# Reshaping a minibinder against ribosomal protein uS11

The target was bacterial uS11, a protein of the small ribosomal subunit. Its binding site spanned a face of β-strands, nearby loops and short helices, and a lysine-rich N-terminal segment. All structures and outcomes here were predicted by computation, and none was measured.

Target sequence: MAKRNVATKKKVVKKNIARGVVYISATFNNTNITITDEMGNVICWSTAGGLGFKGSKKSTPYAAQQAVESALSKAKEHGVKEVGIKVQGSGSGRETAIKSVGATEGVKVLWIKDITPLSHNGCRPPKRRRV

Starting binder, 81 residues in three helices: PGEIIEAIEALIEEFEELEEEGGEEAFRRQERLLDRMEALIEQIDEGSEDYKYYKEALEFLMARYTVAEMRAREEEEEHHH

Here is the predicted structure of the unmutated complex.
Amino acid sequence: MAKRNVATKKKVVKKNIARGVVYISATFNNTNITITDEMGNVICWSTAGGLGFKGSKKSTPYAAQQAVESALSKAKEHGVKEVGIKVQGSGSGRETAIKSVGATEGVKVLWIKDITPLSHNGCRPPKRRRV
Amino acid sequence: PGEIIEAIEALIEEFEELEEEGGEEAFRRQERLLDRMEALIEQIDEGSEDYKYYKEALEFLMARYTVAEMRAREEEEEHHH
Repeated sequence: MAKRNVATKKKVVKKNIARGVVYISATFNNTNITITDEMGNVICWSTAGGLGFKGSKKSTPYAAQQAVESALSKAKEHGVKEVGIKVQGSGSGRETAIKSVGATEGVKVLWIKDITPLSHNGCRPPKRRRV
Repeated sequence: PGEIIEAIEALIEEFEELEEEGGEEAFRRQERLLDRMEALIEQIDEGSEDYKYYKEALEFLMARYTVAEMRAREEEEEHHH
């Protein structure tokens, strides 16, 4: 059974992609950086785990900085110069990841959008009043 | 070791089927599949070519999942406004 499709399905092989979107998923366990074109096709990615950080180190600000630097270095090879940021999660690497994108030479941040889910508790508040 | 690889390949196939299906339930199942794939991959000898291959495959599947899931949430928020 051939598995080439897993590795290349939805992967974008393009050059001169001037504008992209940086997806930051900053959980308590890991920081995941994924960069896409404007259509949502994945160009490149980096995670703290993929860089070799282990255990609780994967969610640290330092690991987040390293993941961003790695991912944006790859994105610049594709020609990316301007990005928007979509961020989710409340892990300790969240703010560092955002700041690291903004600090990257040759890349300008156009906008930042927080799409952190509200479903952490999973339930609606009770309507009933205490009797 | 060949049993581990067969298990990983089956999880990848299920992940891709769920990716085509989409939806909140599919995303939750994909998240669980990614966790299971990681656990199996860590049982492979870290110096082997199989470890490198499946580690890279896992990272790519995680990237695809992250974008799809975050875009789906964003769409739900927009429809509530």

Each mutant was compared with the baseline, the best design so far, and its mutations were kept only if it became the new baseline. Mutated residues belong to the binder, and their contact partners to the target.

## The third helix and the target's strands

The first mutant put tyrosine in place of Phe60, proline in place of Ala63 and asparagine in place of Met70. Phe60 had touched target residues Val6 through Lys11, Val42 and Trp45; Ala63 had met Thr34 and Trp45; Met70 had lain among Tyr23, Lys86, Val87, Gln88 and Ile115. The mutant ranked far lower. No reliable complex emerged, possibly because proline disrupted the binder's third helix.

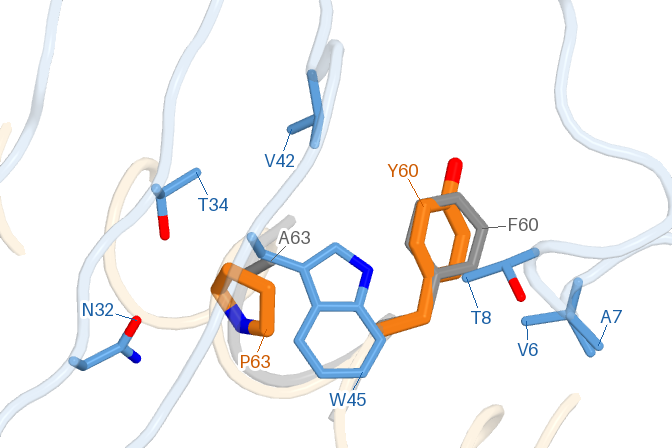
Tyrosine in place of Phe60 and proline in place of Ala63 near target Thr34 and Trp45, with old side chains gray, new ones orange and target residues blue. Throughout, dashed lines are the polar contacts of just the one model drawn; the text follows the consensus of the predictions, so the two can differ.

Next came threonine in place of Arg64, glutamine in place of Thr66 and isoleucine in place of Arg71. Arg64 had touched Lys10, while Thr66 and Arg71 had hydrogen-bonded to Asn32 and Tyr23, respectively. These mutations were predicted to diminish binding. Gln66 gained hydrogen bonds, but Thr64 lost contact and Ile71 only grazed Tyr23, which may have outweighed that gain.

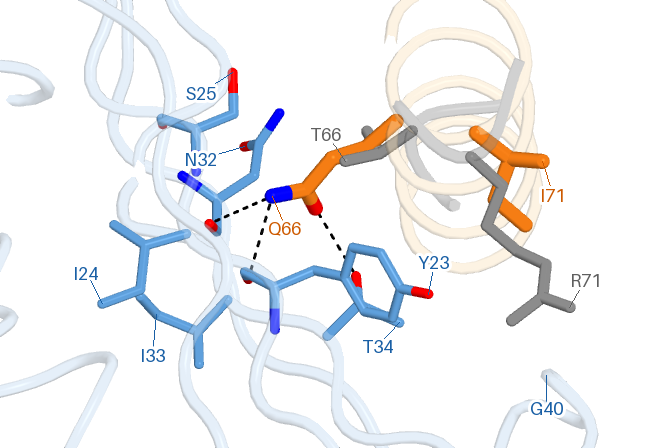
Glutamine in place of Thr66 and isoleucine in place of Arg71, near target Tyr23 and Asn32.

Alanine in place of Glu13, arginine in place of Glu59 and glutamate in place of Arg64 altered a salt bridge to Lys3, a hydrogen bond to Thr47 and a contact with Lys10, respectively. The result ranked worse. Arg59 reached Gly50, but those interactions vanished along with binder Glu19's salt bridge to Lys10, a plausible cost.

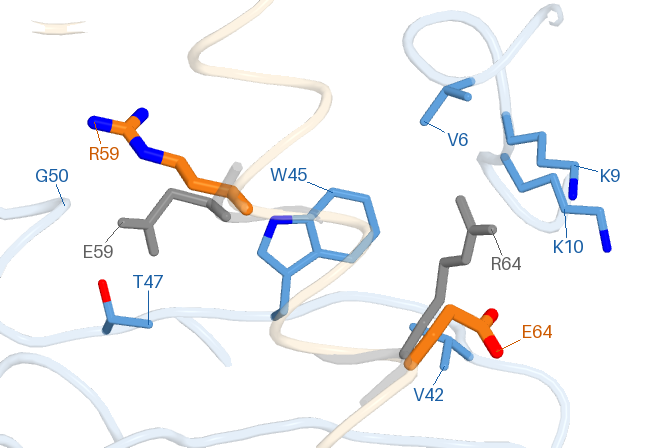
Arginine in place of Glu59 and glutamate in place of Arg64, near target Lys10 and Thr47.

Leucine went in place of Met62, which had brushed Asn30 and Asn32, and threonine in place of Ala63, beside Thr34 and Trp45. The pair was expected to reduce affinity. Leu62 settled against Asn32 and Thr63 kept alanine's partners, but binder Glu19 lost Lys10. β-branched threonine may have suited the helix poorly.

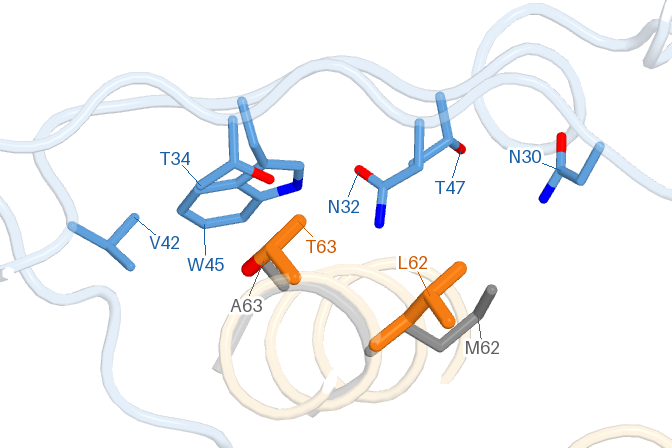
Leucine in place of Met62 and threonine in place of Ala63, near target Asn32 and Trp45.

Another mutant had threonine in place of Glu19, leucine in place of Glu59 and proline in place of Arg73, whose respective partners had been Lys10, Thr47 and Pro117. It ranked lower. Those contacts disappeared, with Leu59 meeting Gly50 instead. Lost polar bonds or a proline within the helix could have been responsible.

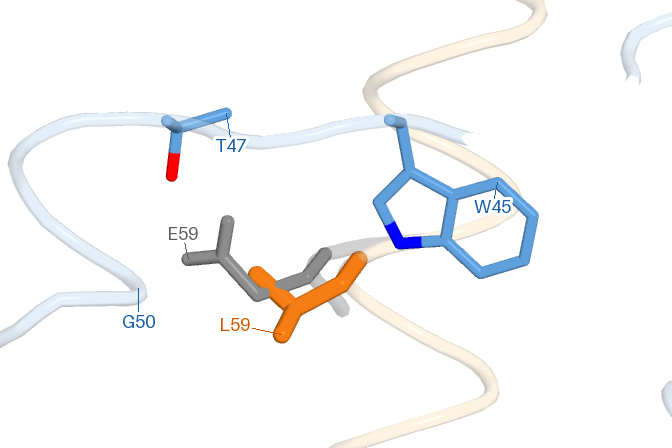
Leucine in place of Glu59, near target Trp45, Thr47 and Gly50.

Tyrosine in place of Phe60 and proline in place of Ala63, both neighbors of target Trp45, were then tried with Met70 intact. This was predicted to diminish binding sharply. Again the binder could not be placed reliably, so the earlier collapse had not required Asn70. Proline, unable to donate a backbone hydrogen bond, was the likelier cause.

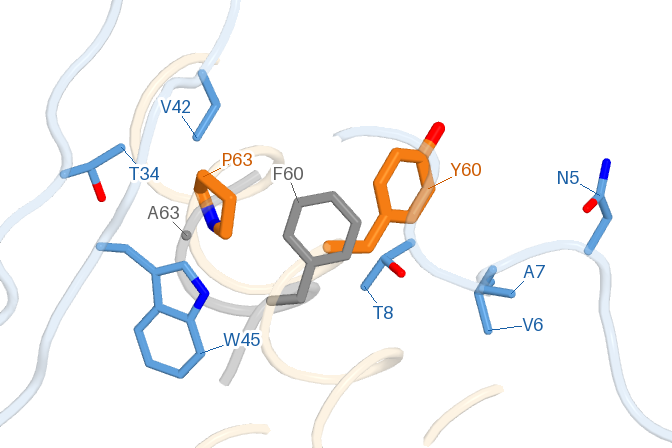
Tyrosine in place of Phe60 and proline in place of Ala63, near target Val42 and Trp45.

Tyrosine in place of Glu13 and glycine in place of Glu59 changed the residues bonded to target Lys3 and Thr47. This mutant ranked higher and became the baseline. Tyr13 made no lasting contact and Gly59 only skimmed Trp45, but binder Lys55 gained a hydrogen bond to the Gly49 backbone. Removing a side chain perhaps let the helix settle differently.

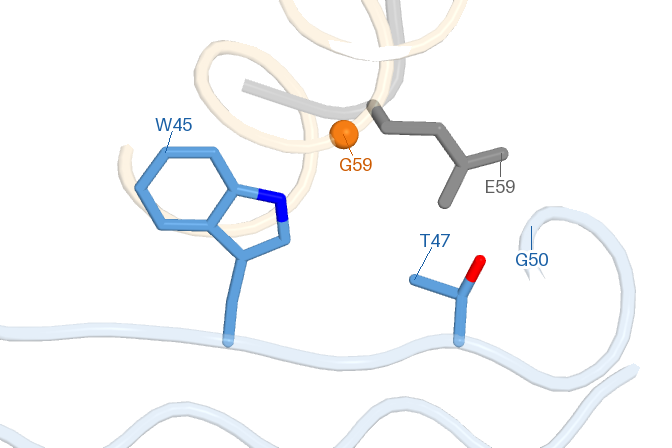
Glycine in place of Glu59, near target Trp45, Thr47 and Gly50.

Isoleucine in place of Val67 came with methionine in place of Glu78. Val67 had nestled against Tyr23, Thr34 and Thr36, and Glu78 had formed a salt bridge with Lys113. The combination was expected to reduce affinity greatly. Ile67 kept valine's partners, but the bridge disappeared and binder Arg71 no longer rested against Tyr23. Crowding, the lost charge or both may have mattered.

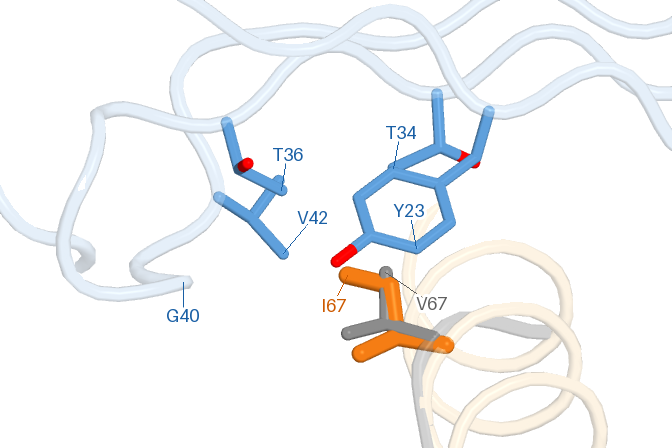
Isoleucine in place of Val67, near target Tyr23, Thr34 and Thr36.

Glutamine went in place of Met62, loosely touching Asn30, Asn32 and Thr47, and phenylalanine in place of Ala63, against Thr34 and Trp45. The mutant ranked far worse. It had no dependable bound arrangement, suggesting that a ring could not fit where alanine had sat.

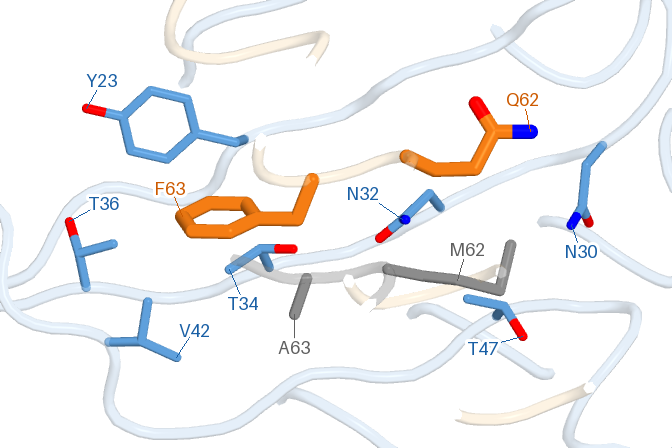
Glutamine in place of Met62 and phenylalanine in place of Ala63, near target Asn32 and Thr34.

## The target's N-terminal segment and the rim

The next mutant carried leucine in place of Glu16, glutamate in place of Tyr53, and tyrosine in place of both Phe60 and Arg73. Glu16 had grazed Val6 and Ala7; Tyr53 had bonded to the Arg4 backbone; Phe60 had touched Ala7, Lys10, Lys11 and Trp45; Arg73 had met Pro117. The set was predicted to boost binding and was kept.

Tyr60 lay against Thr8, Lys9, Lys10, Val42 and Trp45, Tyr73 retained Pro117, and Glu53 had no stable partner. Leu16 met Ala7, and binder Ile12 and Leu61 reached Thr8, suggesting a snugger fit for the target's N-terminal segment. Tolerance of Tyr60 also pointed to Pro63 as the earlier problem.

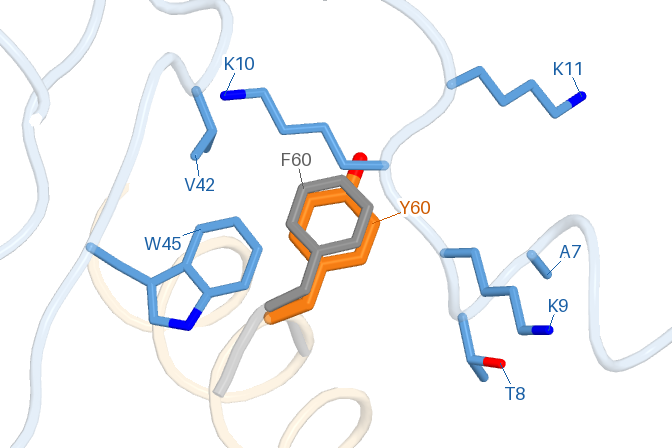
Tyrosine in place of Phe60, near target Thr8, Lys10 and Trp45.

Glutamate in place of Tyr13, aspartate in place of Glu42 and leucine in place of Glu76 followed. Only Glu42 had held a steady partner, through a salt bridge to Lys54. Ranking better, this mutant became the baseline. Asp42 kept the bridge, Glu13 brushed Asn5, Leu76 stayed free and binder Lys55 lost its bond to Gly49. These contacts did not explain the gain.

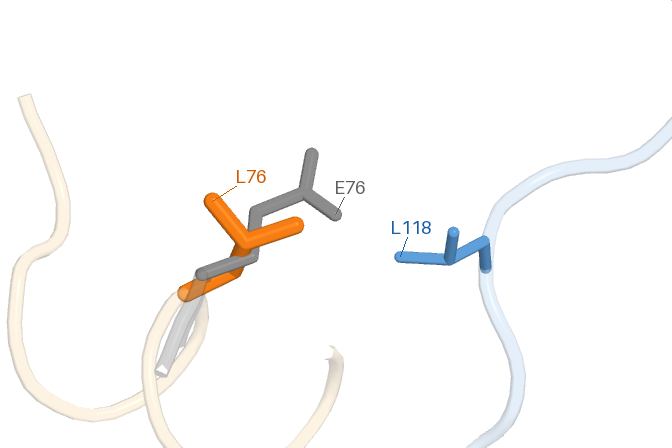
Leucine in place of Glu76, with target Leu118.

## Around target Tyr23 and the flanking lysines

Histidine went in place of both Glu9 and Tyr73, and tryptophan in place of Val67. Glu9 had contacted Ala2, Arg4 and Asn5; Tyr73 had touched Pro117; Val67 had sat against Tyr23, Thr34 and Thr36. The mutant ranked far lower. His9 bonded to Arg4 and His73 to Gln88, but the binder shifted and Trp67 traded the threonines for Gly40, probably because it was too bulky.

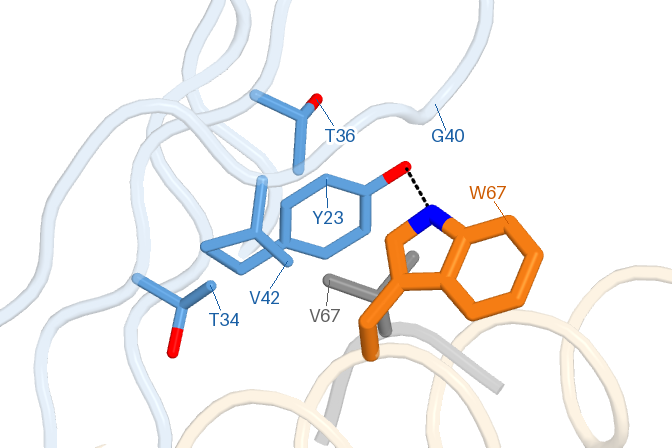
Tryptophan in place of Val67, near target Tyr23, Thr34 and Gly40.

Serine in place of Glu13 and tyrosine in place of Glu46 accompanied phenylalanine in place of both Val67 and Tyr73. The old residues had respectively met Asn5, Lys54, the Tyr23 patch and Pro117. The mutations were expected to reduce affinity substantially. Phe67 lost Thr34, the salt bridge from position 46 disappeared, and binder Arg71 left Tyr23 and Met39, again consistent with crowding at position 67.

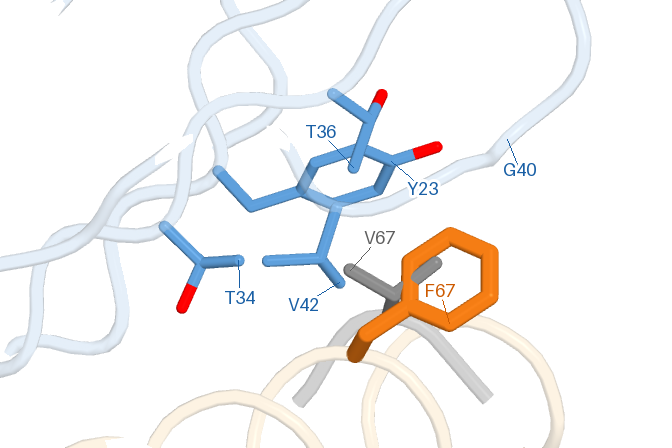
Phenylalanine in place of Val67, near target Tyr23, Thr36 and Gly40.

Then came histidine in place of Glu13, proline in place of Glu24, tyrosine in place of Asp42 and arginine in place of Glu74. Glu13 had skimmed Asn5 and Glu24 had been free, while Asp42 had paired with Lys54, and Glu74 with Lys86 and Lys113. This mutant ranked much worse. Those salt bridges were lost, and Arg74, only grazing Ile115, was probably repelled by the lysines.

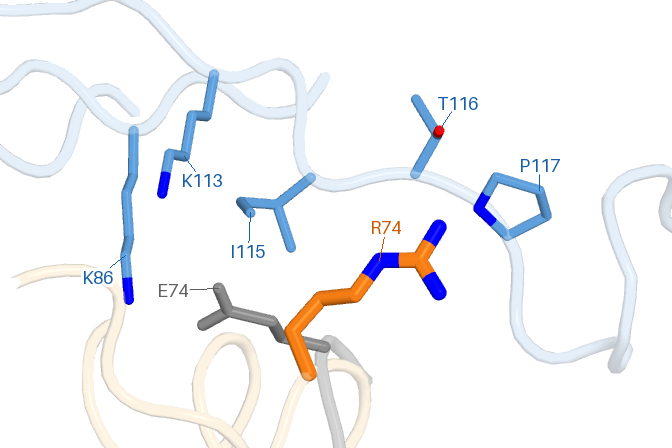
Arginine in place of Glu74, near target Lys86, Lys113 and Ile115.

Another mutant combined histidine in place of the unengaged Glu24, tyrosine in place of Glu46, and leucine in place of both Tyr60 and Tyr73. Glu46 had paired with Lys54, Tyr60 had spanned the N-terminal segment and strands, and Tyr73 had covered Pro117. The combination was predicted to diminish binding greatly. Tyr46 lost contact, Leu60 retained only Lys9 and Trp45, and Leu73 moved to Gln88. Reduced packing and the missing salt bridge may both have contributed.

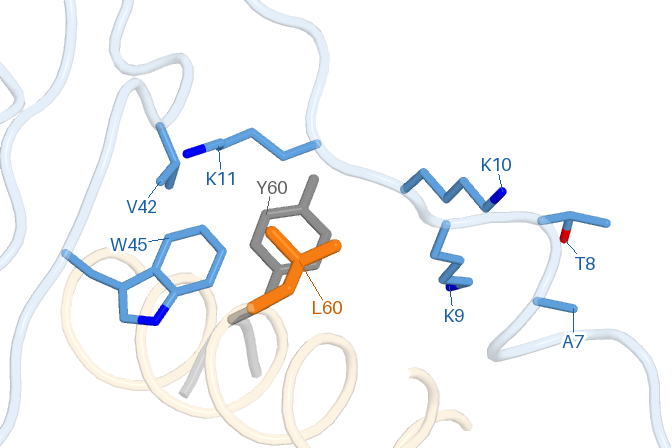
Leucine in place of Tyr60, near target Lys9, Val42 and Trp45.

## Around target Gln88 and Pro117

Valine in place of Ile5 and glutamine in place of Met62 came with arginine in place of both Glu69 and Tyr73. Ile5 had been free, Met62 had touched Thr47, Glu69 had hydrogen-bonded to Gln88, and Tyr73 had met Pro117. The result ranked lower. Arg73 kept Pro117 and bonded to Gln88, but perhaps could not compensate as Arg69 disengaged and Gln62 made only glancing contact.

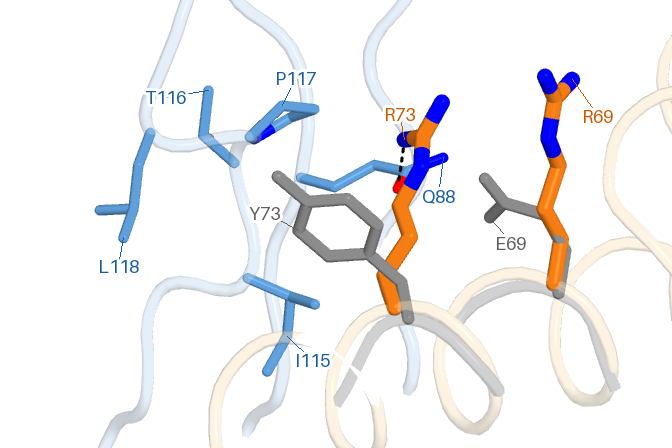
Arginine in place of both Glu69 and Tyr73, near target Gln88 and Pro117.

Tyrosine in place of Glu53, glutamate in place of Gly59 and arginine in place of Tyr73 restored starting residues, alongside glutamine in place of Glu69. Glu53 had paired with Arg4, Gly59 had brushed Trp45 and Thr47, Tyr73 had touched Pro117, and Glu69 had bonded to Gln88. The set was expected to reduce affinity. Gln69 kept its bond and Glu59 bonded to Thr47 and Gly50, but binder positions 50, 53 and 54 all released Arg4, possibly the greater cost.

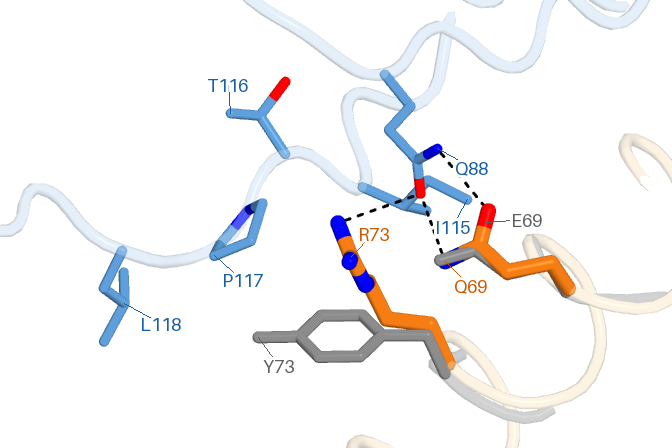
Glutamine in place of Glu69 and arginine in place of Tyr73, near target Gln88 and Pro117.

Valine went in place of Ile41, isoleucine in place of Met70 and arginine in place of Tyr73. Ile41 had lacked a steady partner, Met70 had lain among Tyr23, Lys86, Val87, Gln88 and Ile115, and Tyr73 had touched Pro117. This mutant ranked far worse. Ile70 missed Val87, while binder Val67 lost Thr36 and binder Glu46 lost Lys54. Branched isoleucine may have lacked methionine's flexible reach.

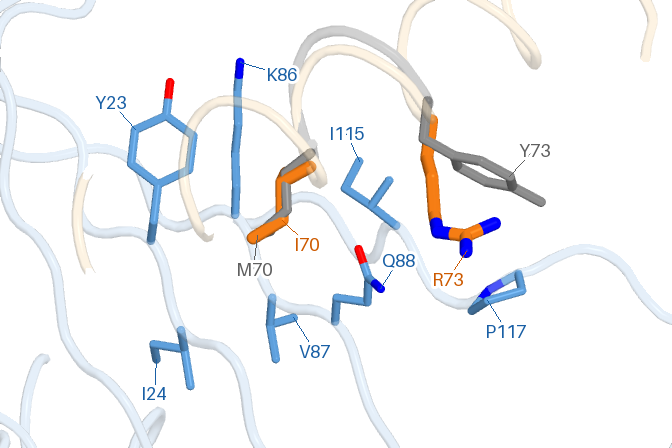
Isoleucine in place of Met70 and arginine in place of Tyr73, near target Tyr23, Val87 and Pro117.

## The whole interface

The best design ranked far higher than the start. It carried Leu16, Asp42, Glu53, Gly59, Tyr60, Tyr73 and Leu76, with position 13 back at glutamate.

Final sequence: PGEIIEAIEALIEEFLELEEEGGEEAFRRQERLLDRMEALIDQIDEGSEDYKEYKEALGYLMARYTVAEMRAYEELEEHHH

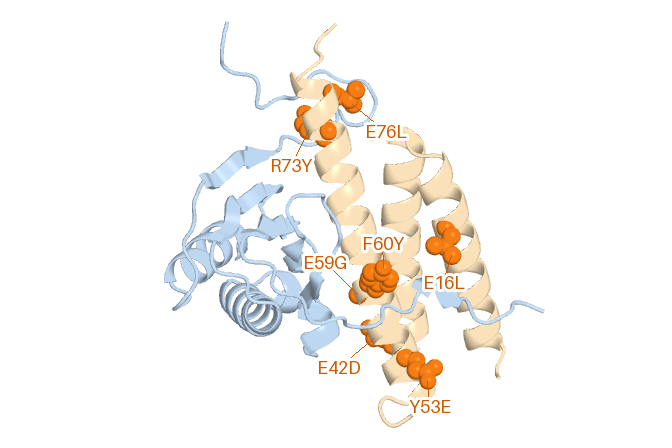
The final complex, with the target pale blue, the binder pale orange and side chains that differ from the start as orange spheres.

Because mutations always came in groups, preferences at single positions remained inferences. The predictions favored an interface carried by the binder's third helix: an aromatic ring at 60 between target Trp45 and the N-terminal segment, small alanine at 63, compact valine at 67 against target Tyr23, and flexible methionine at 70. Glycine at 59 and tyrosine at 73 also accompanied higher ranks.

Around this core, they favored acidic binder residues facing the target's positive charges: 50 and 53 toward Arg4, 42 and 46 toward Lys54, and 74 toward Lys86 and Lys113. They disfavored proline in the third helix, larger side chains at 63 or 67, shorter ones at 70, and a positive charge at 74.